Q: The target is the DUF4404 domain-containing protein from a Chthoniobacterales bacterium.

Target sequence: MRSIRRTEARSPTTMIEDRIEVIESTLVQAQNIPGDRKAELLKLVAELRSEVRKLAETHRDEASSIASFAEVSAHEVSRSQKNTQLAETALHGLHLSVQGLEESHPVIVGIVNRFATALSNMGL

Starting minibinder: MRNLREKLRLLKRLVGPYSPELAEQIEEAAESGRFPGSAAELARKLRRHVPGDYLEDVFRLVRAMLTGDPDYAAEFLEAMRRLRS

A: Every structure and binding outcome discussed here comes from computation, not from experiment.

Q: The first round changes the binder's N to A at position 3 and D to L at position 57. What happens?

A: N3 only grazes target Q99, while D57 lies against target V72 and H75 near E76, hydrogen-bonds to H75 and forms a salt bridge with R79. Predicted affinity decreases sharply. L57 touches target V72 and L86 but cannot make those polar bonds, and binder D53 and Y54 lose hydrogen bonds too. That may explain the drop, though neither mutation is tested alone.

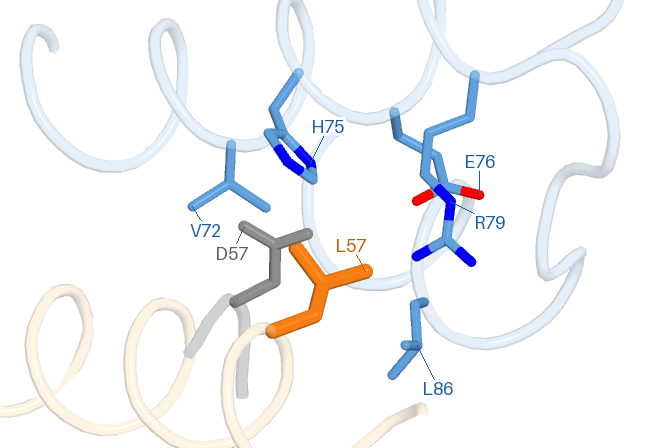
D57L near target V72, H75, R79 and L86, with the old side chain gray, the new one orange and target residues blue. Throughout, dashed lines are the polar contacts of just the one model drawn; the text goes by what most predictions agree on, which may be fewer bonds.

Q: What about Y to Q at position 54 with A to V at position 64?

A: Both sit in binder helix 4. Y54 rests on target R79, N83 and L86 and bonds to the Q81 backbone; A64 touches target F69 and makes a backbone hydrogen bond to S65. Predicted binding is improved, and this becomes the parent sequence. Q54 hydrogen-bonds to target N83, and V64 meets S68 and F69. Valine may fill the space better, but either mutation could be responsible.

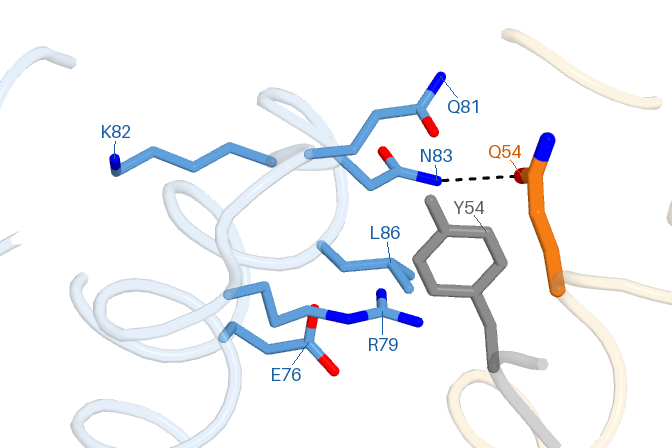
Y54Q beside target R79, Q81, N83 and L86.

Q: And R to N at position 2 with M to F at position 65?

A: R2, in a loop, has no steady partner, and M65 in helix 4 touches target F69. The pair comes out far behind in the prediction. N2 stays free and F65 reaches target F69 and T89, but binder L10 loses both of those and G93. The rigid ring may crowd the leucine out.

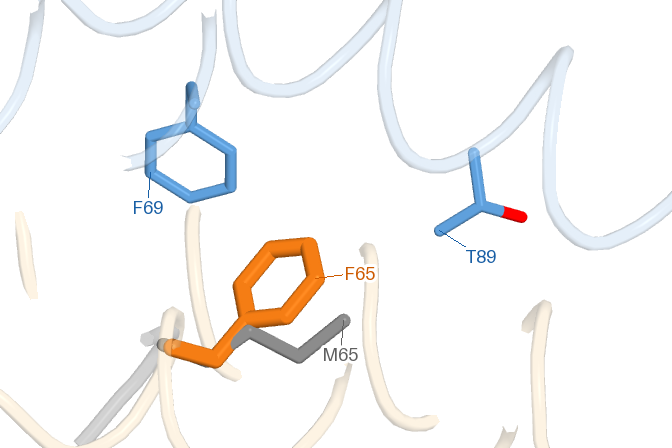
M65F with target F69 and T89.

Q: How do Q to D at position 54 and R to L at position 60 fare?

A: Q54 bonds to target N83, and R60, also in helix 4, lies along target V72 and H75. The predicted effect is negative. D54 keeps the bond and adds a salt bridge to target R79 and contact with L86, while L60 shifts to target S68 and E71. Losing arginine's reach may outweigh the gains, but the effects cannot be separated.

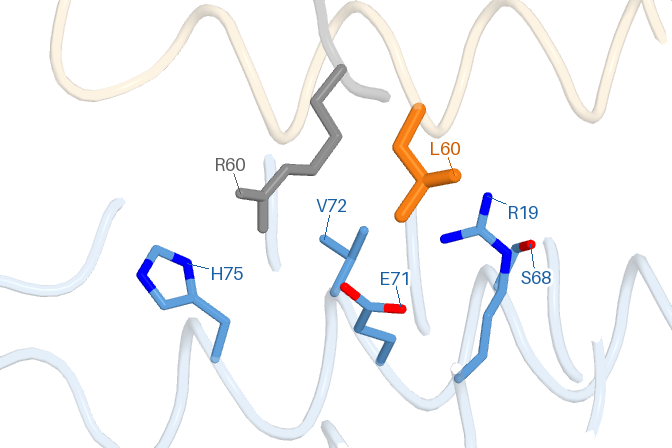
R60L among target S68, E71, V72 and H75.

Q: Next, R to V at position 2 and Y to S at position 18?

A: R2 has no lasting contact, and Y18 in helix 1 brushes target N83 and L86. Together they are predicted to be very harmful. V2 gains target L96 and S97, whereas S18 holds no contact. Removing the bulky ring is a possible cause, unproven by this pair.

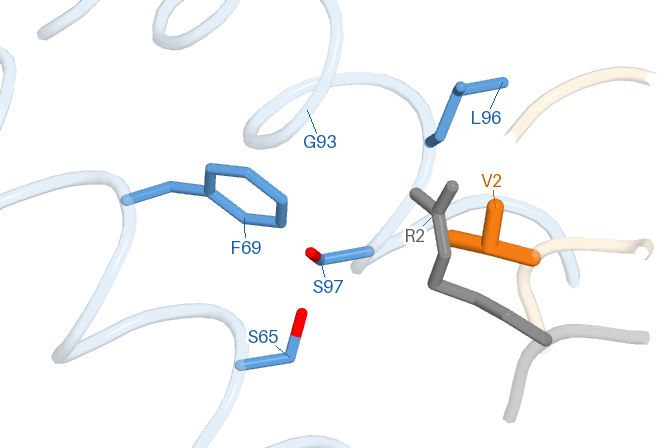
R2V near target F69, L96 and S97.

Q: What does R to E at position 63 do?

A: R63, in helix 4, makes no steady contact with the target. Predicted binding is greatly reduced. E63 makes none either, though binder L10 loses target G93, binder R60 loses target H75, and binder R2 gains a salt bridge with target E62. These shifts do not clearly explain the drop.

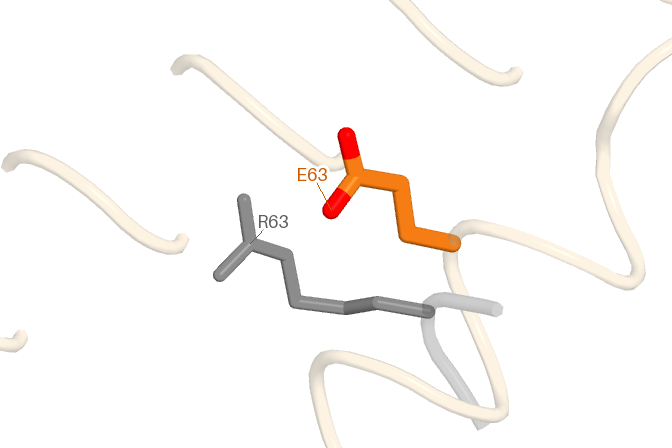
R63E, with no target residue close enough to draw.

Q: And M to A at position 1?

A: This loop methionine only skims target S65. Predicted affinity decreases steeply. A1 has no stable partner, and again binder L10 and R60 lose target G93 and H75, respectively. The local contacts leave so large an effect unexplained.

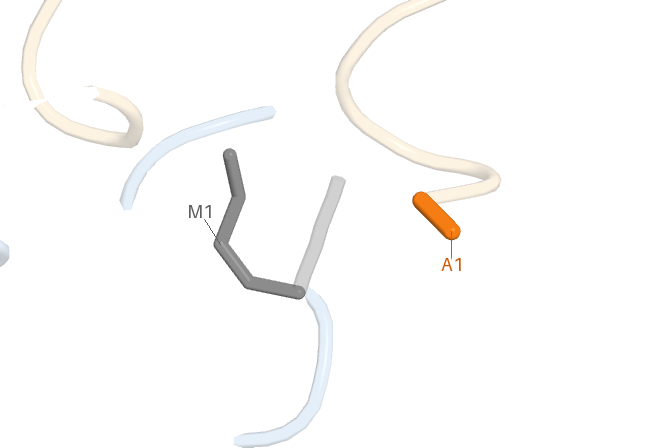
M1A, with the old binder laid onto the new pose and no target residue near enough to show.

Q: What about D to E at position 57 with V to I at position 58?

A: In helix 4, D57 pairs with target R79 close to the like-charged E76, and V58 lightly touches target L86. The predicted effect is strongly negative. Both new residues meet L86, and E57 bonds to target H75, but it gives up R79 while staying near E76. Binder L61 also loses target T89, so the combined bulk may unsettle the helix.

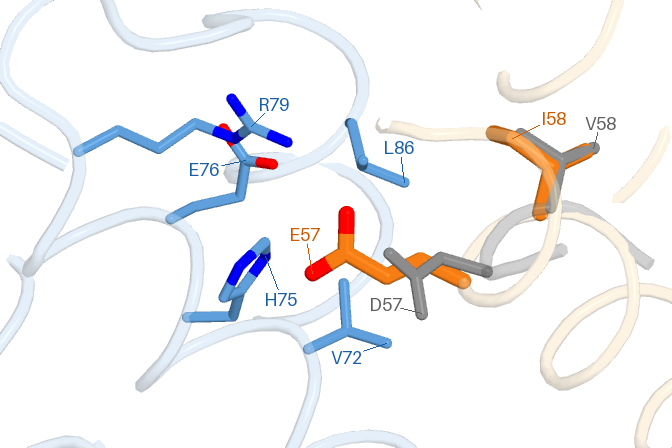
D57E and V58I near target H75, E76, R79 and L86, with the old binder laid onto the new pose.

Q: How does V to N at position 64 turn out?

A: V64 sits against target S68 and F69. The variant falls far behind in the prediction. N64 hydrogen-bonds to S68 but leaves F69, suggesting that nonpolar contact with that ring is worth more than a polar bond beside it.

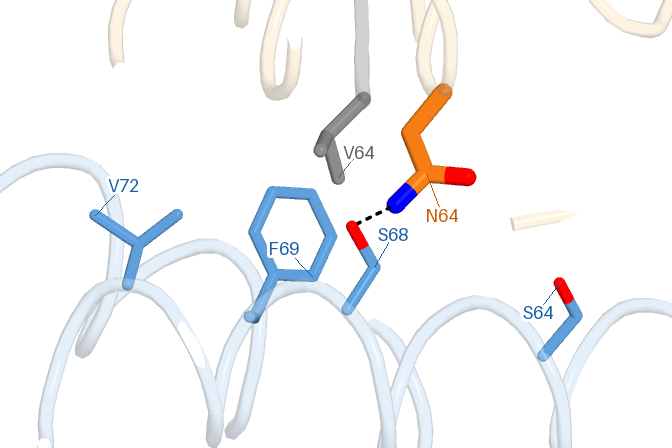
V64N beside target S68, F69 and V72.

Q: And M to R at position 65?

A: M65 leans on target F69. The mutation is predicted to be severely harmful. The complex cannot be modelled with confidence, so new contacts are unknown. A charge is probably hard to accommodate on this hydrophobic patch.

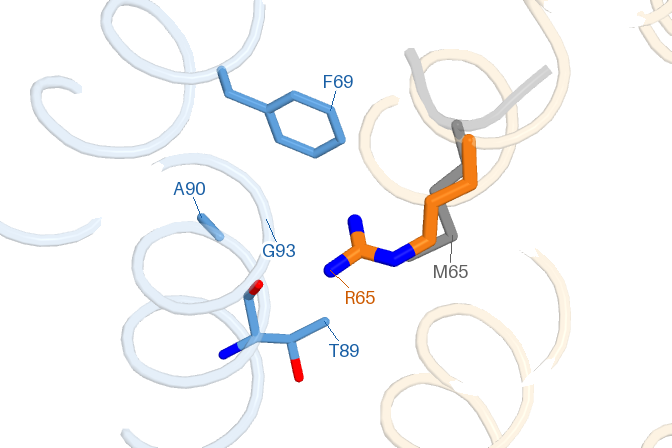
M65R laid onto the earlier design's pose, near target F69, T89, A90 and G93.

Q: What comes of P to I at position 17?

A: P17, in helix 1, touches target Q85. Predicted affinity increases, and the mutation joins Q54 and V64 in the parent sequence. I17 covers target Q85 and L86, binder R13 gains a hydrogen bond to target T89, and binder D53 forms a salt bridge with target R79. Isoleucine offers more nonpolar surface, and replacing proline may also let the helix settle differently.

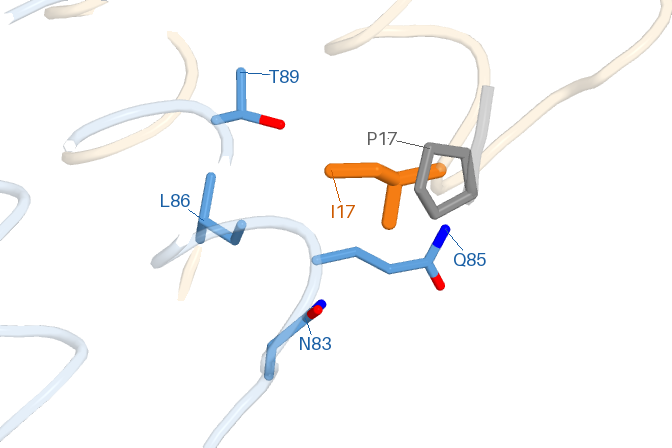
P17I near target Q85, L86 and T89, with the old binder laid onto the new pose.

Q: What about K to Y at position 7?

A: K7, in helix 1, has no steady target partner. Predicted binding is essentially unchanged, so K7 stays. Y7 reaches target F69 and L96, but binder M1 loses F69, so the ring may simply trade one contact for another.

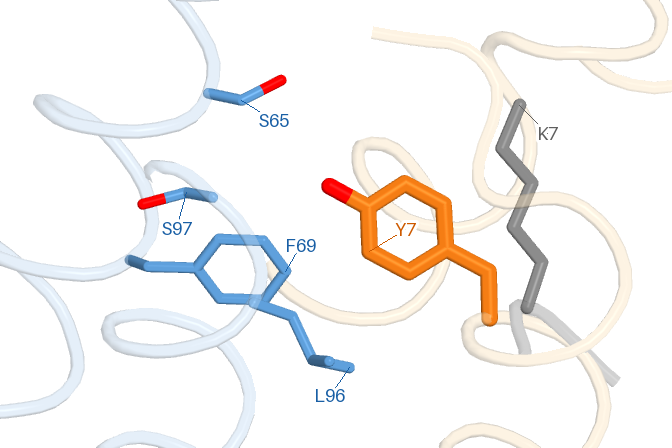
K7Y with target S65, F69, L96 and S97.

Q: And K to Y at position 7 combined with R to E at position 63?

A: Neither original residue holds on to the target. The combination is predicted to be harmless, but brings no gain and is not kept. Y7 again meets target F69 and L96, both of which binder M1 loses, suggesting a similar trade. E63 remains out of contact.

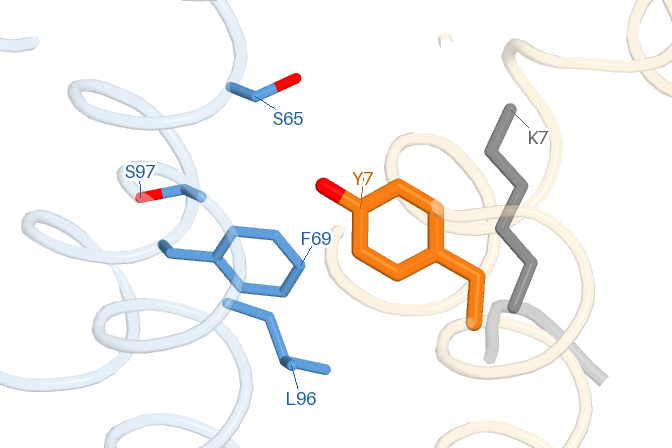
K7Y in the double mutant, near target F69 and L96.

Q: What does R to E at position 63 do alone in this parent sequence?

A: R63 still has no steady contact. The predicted effect is about neutral, and R63 stays. E63 gains no partner. The same mutation was very costly before I17 arrived, so its effect appears to depend on the background, for reasons the contacts do not reveal.

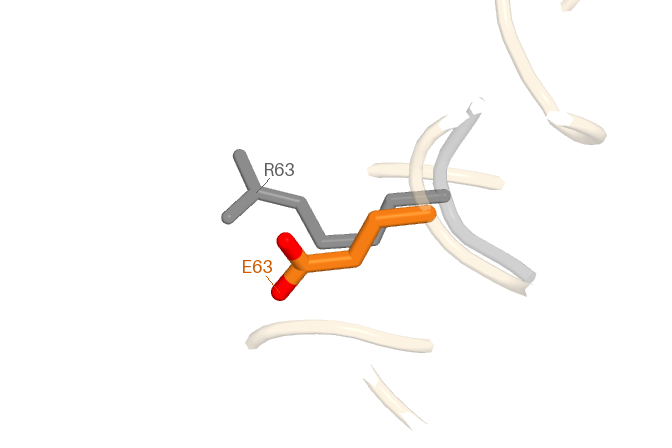
R63E, with no target residue within drawing range.

Q: How about R to K at position 2 and L to M at position 14?

A: R2 grazes target Q99 and G100, and L14 in helix 1 rests on target T89. This pair comes out behind in the prediction. Both replacements keep those contacts, but binder R13 loses its hold on T89, including the hydrogen bond. Methionine may disturb its neighbor, although its role is not isolated.

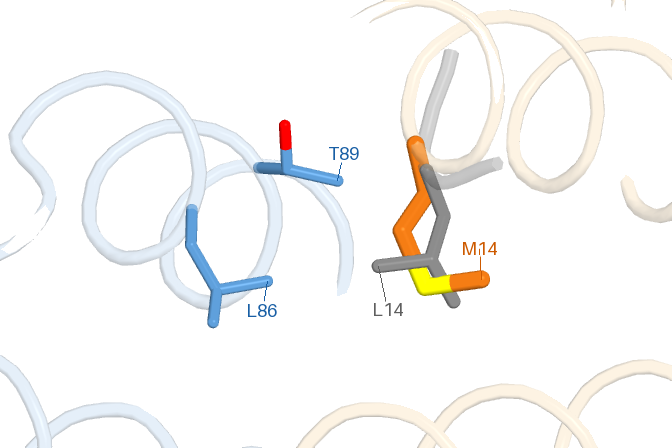
L14M beside target L86 and T89.

Q: And R to Y at position 60?

A: R60 stretches across target R19, S68, E71 and V72, forming a salt bridge with E71. Predicted binding is reduced. Y60 hydrogen-bonds to target R19 and S68 and retains V72, but loses E71. The salt bridge seems to matter more than relieving the repulsion from R19.

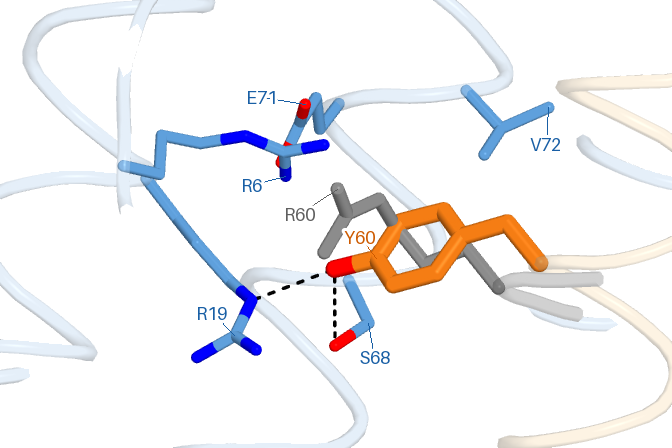
R60Y among target R19, S68, E71 and V72.

Q: What happens with D to Q at position 57?

A: D57 now touches target V72 and H75, bonding to H75 and sitting near the negative E76. Predicted affinity stays about level, and D57 is retained. Q57 lies against the same residues without the hydrogen bond. Less charge repulsion may offset that loss.

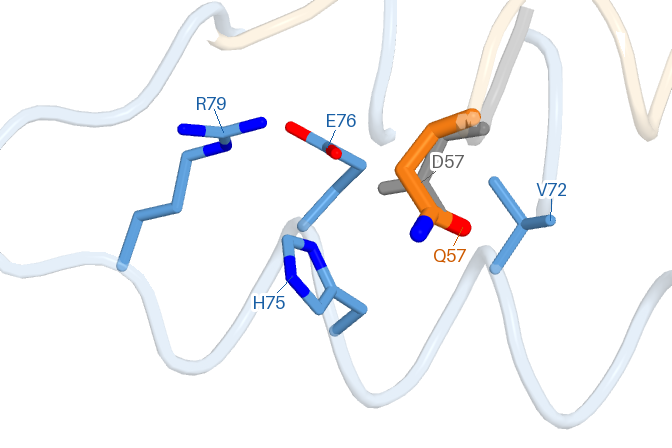
D57Q near target V72, H75, E76 and R79.

Q: And Y to G at position 18?

A: Y18 makes only glancing contact with target N83 and L86. Predicted affinity decreases greatly. G18 has no steady contact, and binder R13 and L14 both lose target T89. Serine here was also part of a very unfavorable pair, so tyrosine's bulk may help hold helix 1 in position.

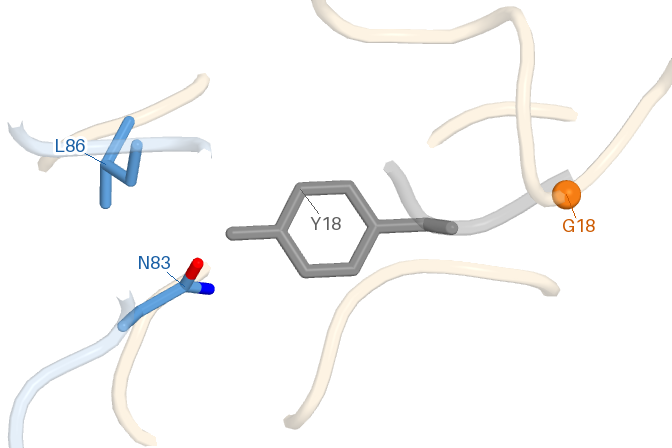
Y18G with target N83 and L86.

Q: Which design is best overall?

A: The one carrying Y to Q at position 54, A to V at position 64 and P to I at position 17. It comes out far ahead of the start in the prediction, with a confidently modelled interface.

Final sequence: MRNLREKLRLLKRLVGIYSPELAEQIEEAAESGRFPGSAAELARKLRRHVPGDQLEDVFRLVRVMLTGDPDYAAEFLEAMRRLRS

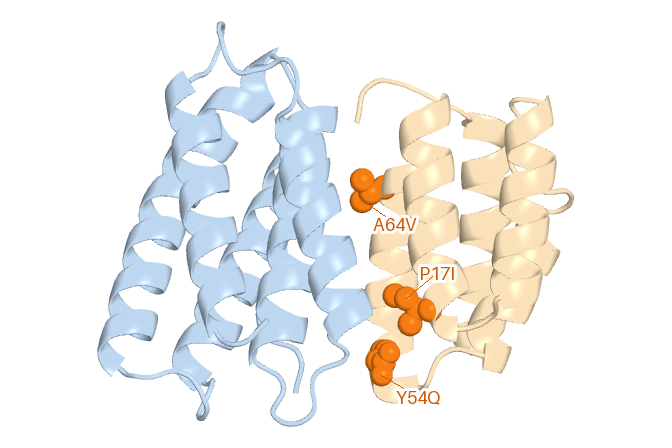
The whole final complex, with the target pale blue, the binder pale orange and side chains that differ from the start as orange spheres.

Q: What does this target want from a binder?

A: The predictions favor nonpolar side chains of moderate size from binder helices 1 and 4: L10, L61 and V64 around target F69, L14 on target T89, and I17 and V58 on target L86, with the loop residue M1 reaching target F69 and L96. Around these they favor polar partners, with binder R13 bonding to target T89, Q54 to N83, D53 to R79 and R60 to E71. Binder position 57 accepts aspartate or glutamine.

They disfavor asparagine at binder position 64, arginine at 65 and tyrosine at 60, and possibly phenylalanine at 65, which is tested only in a pair. They also argue against trimming binder M1 or Y18, since even a residue that scarcely reaches the target can matter greatly to predicted binding.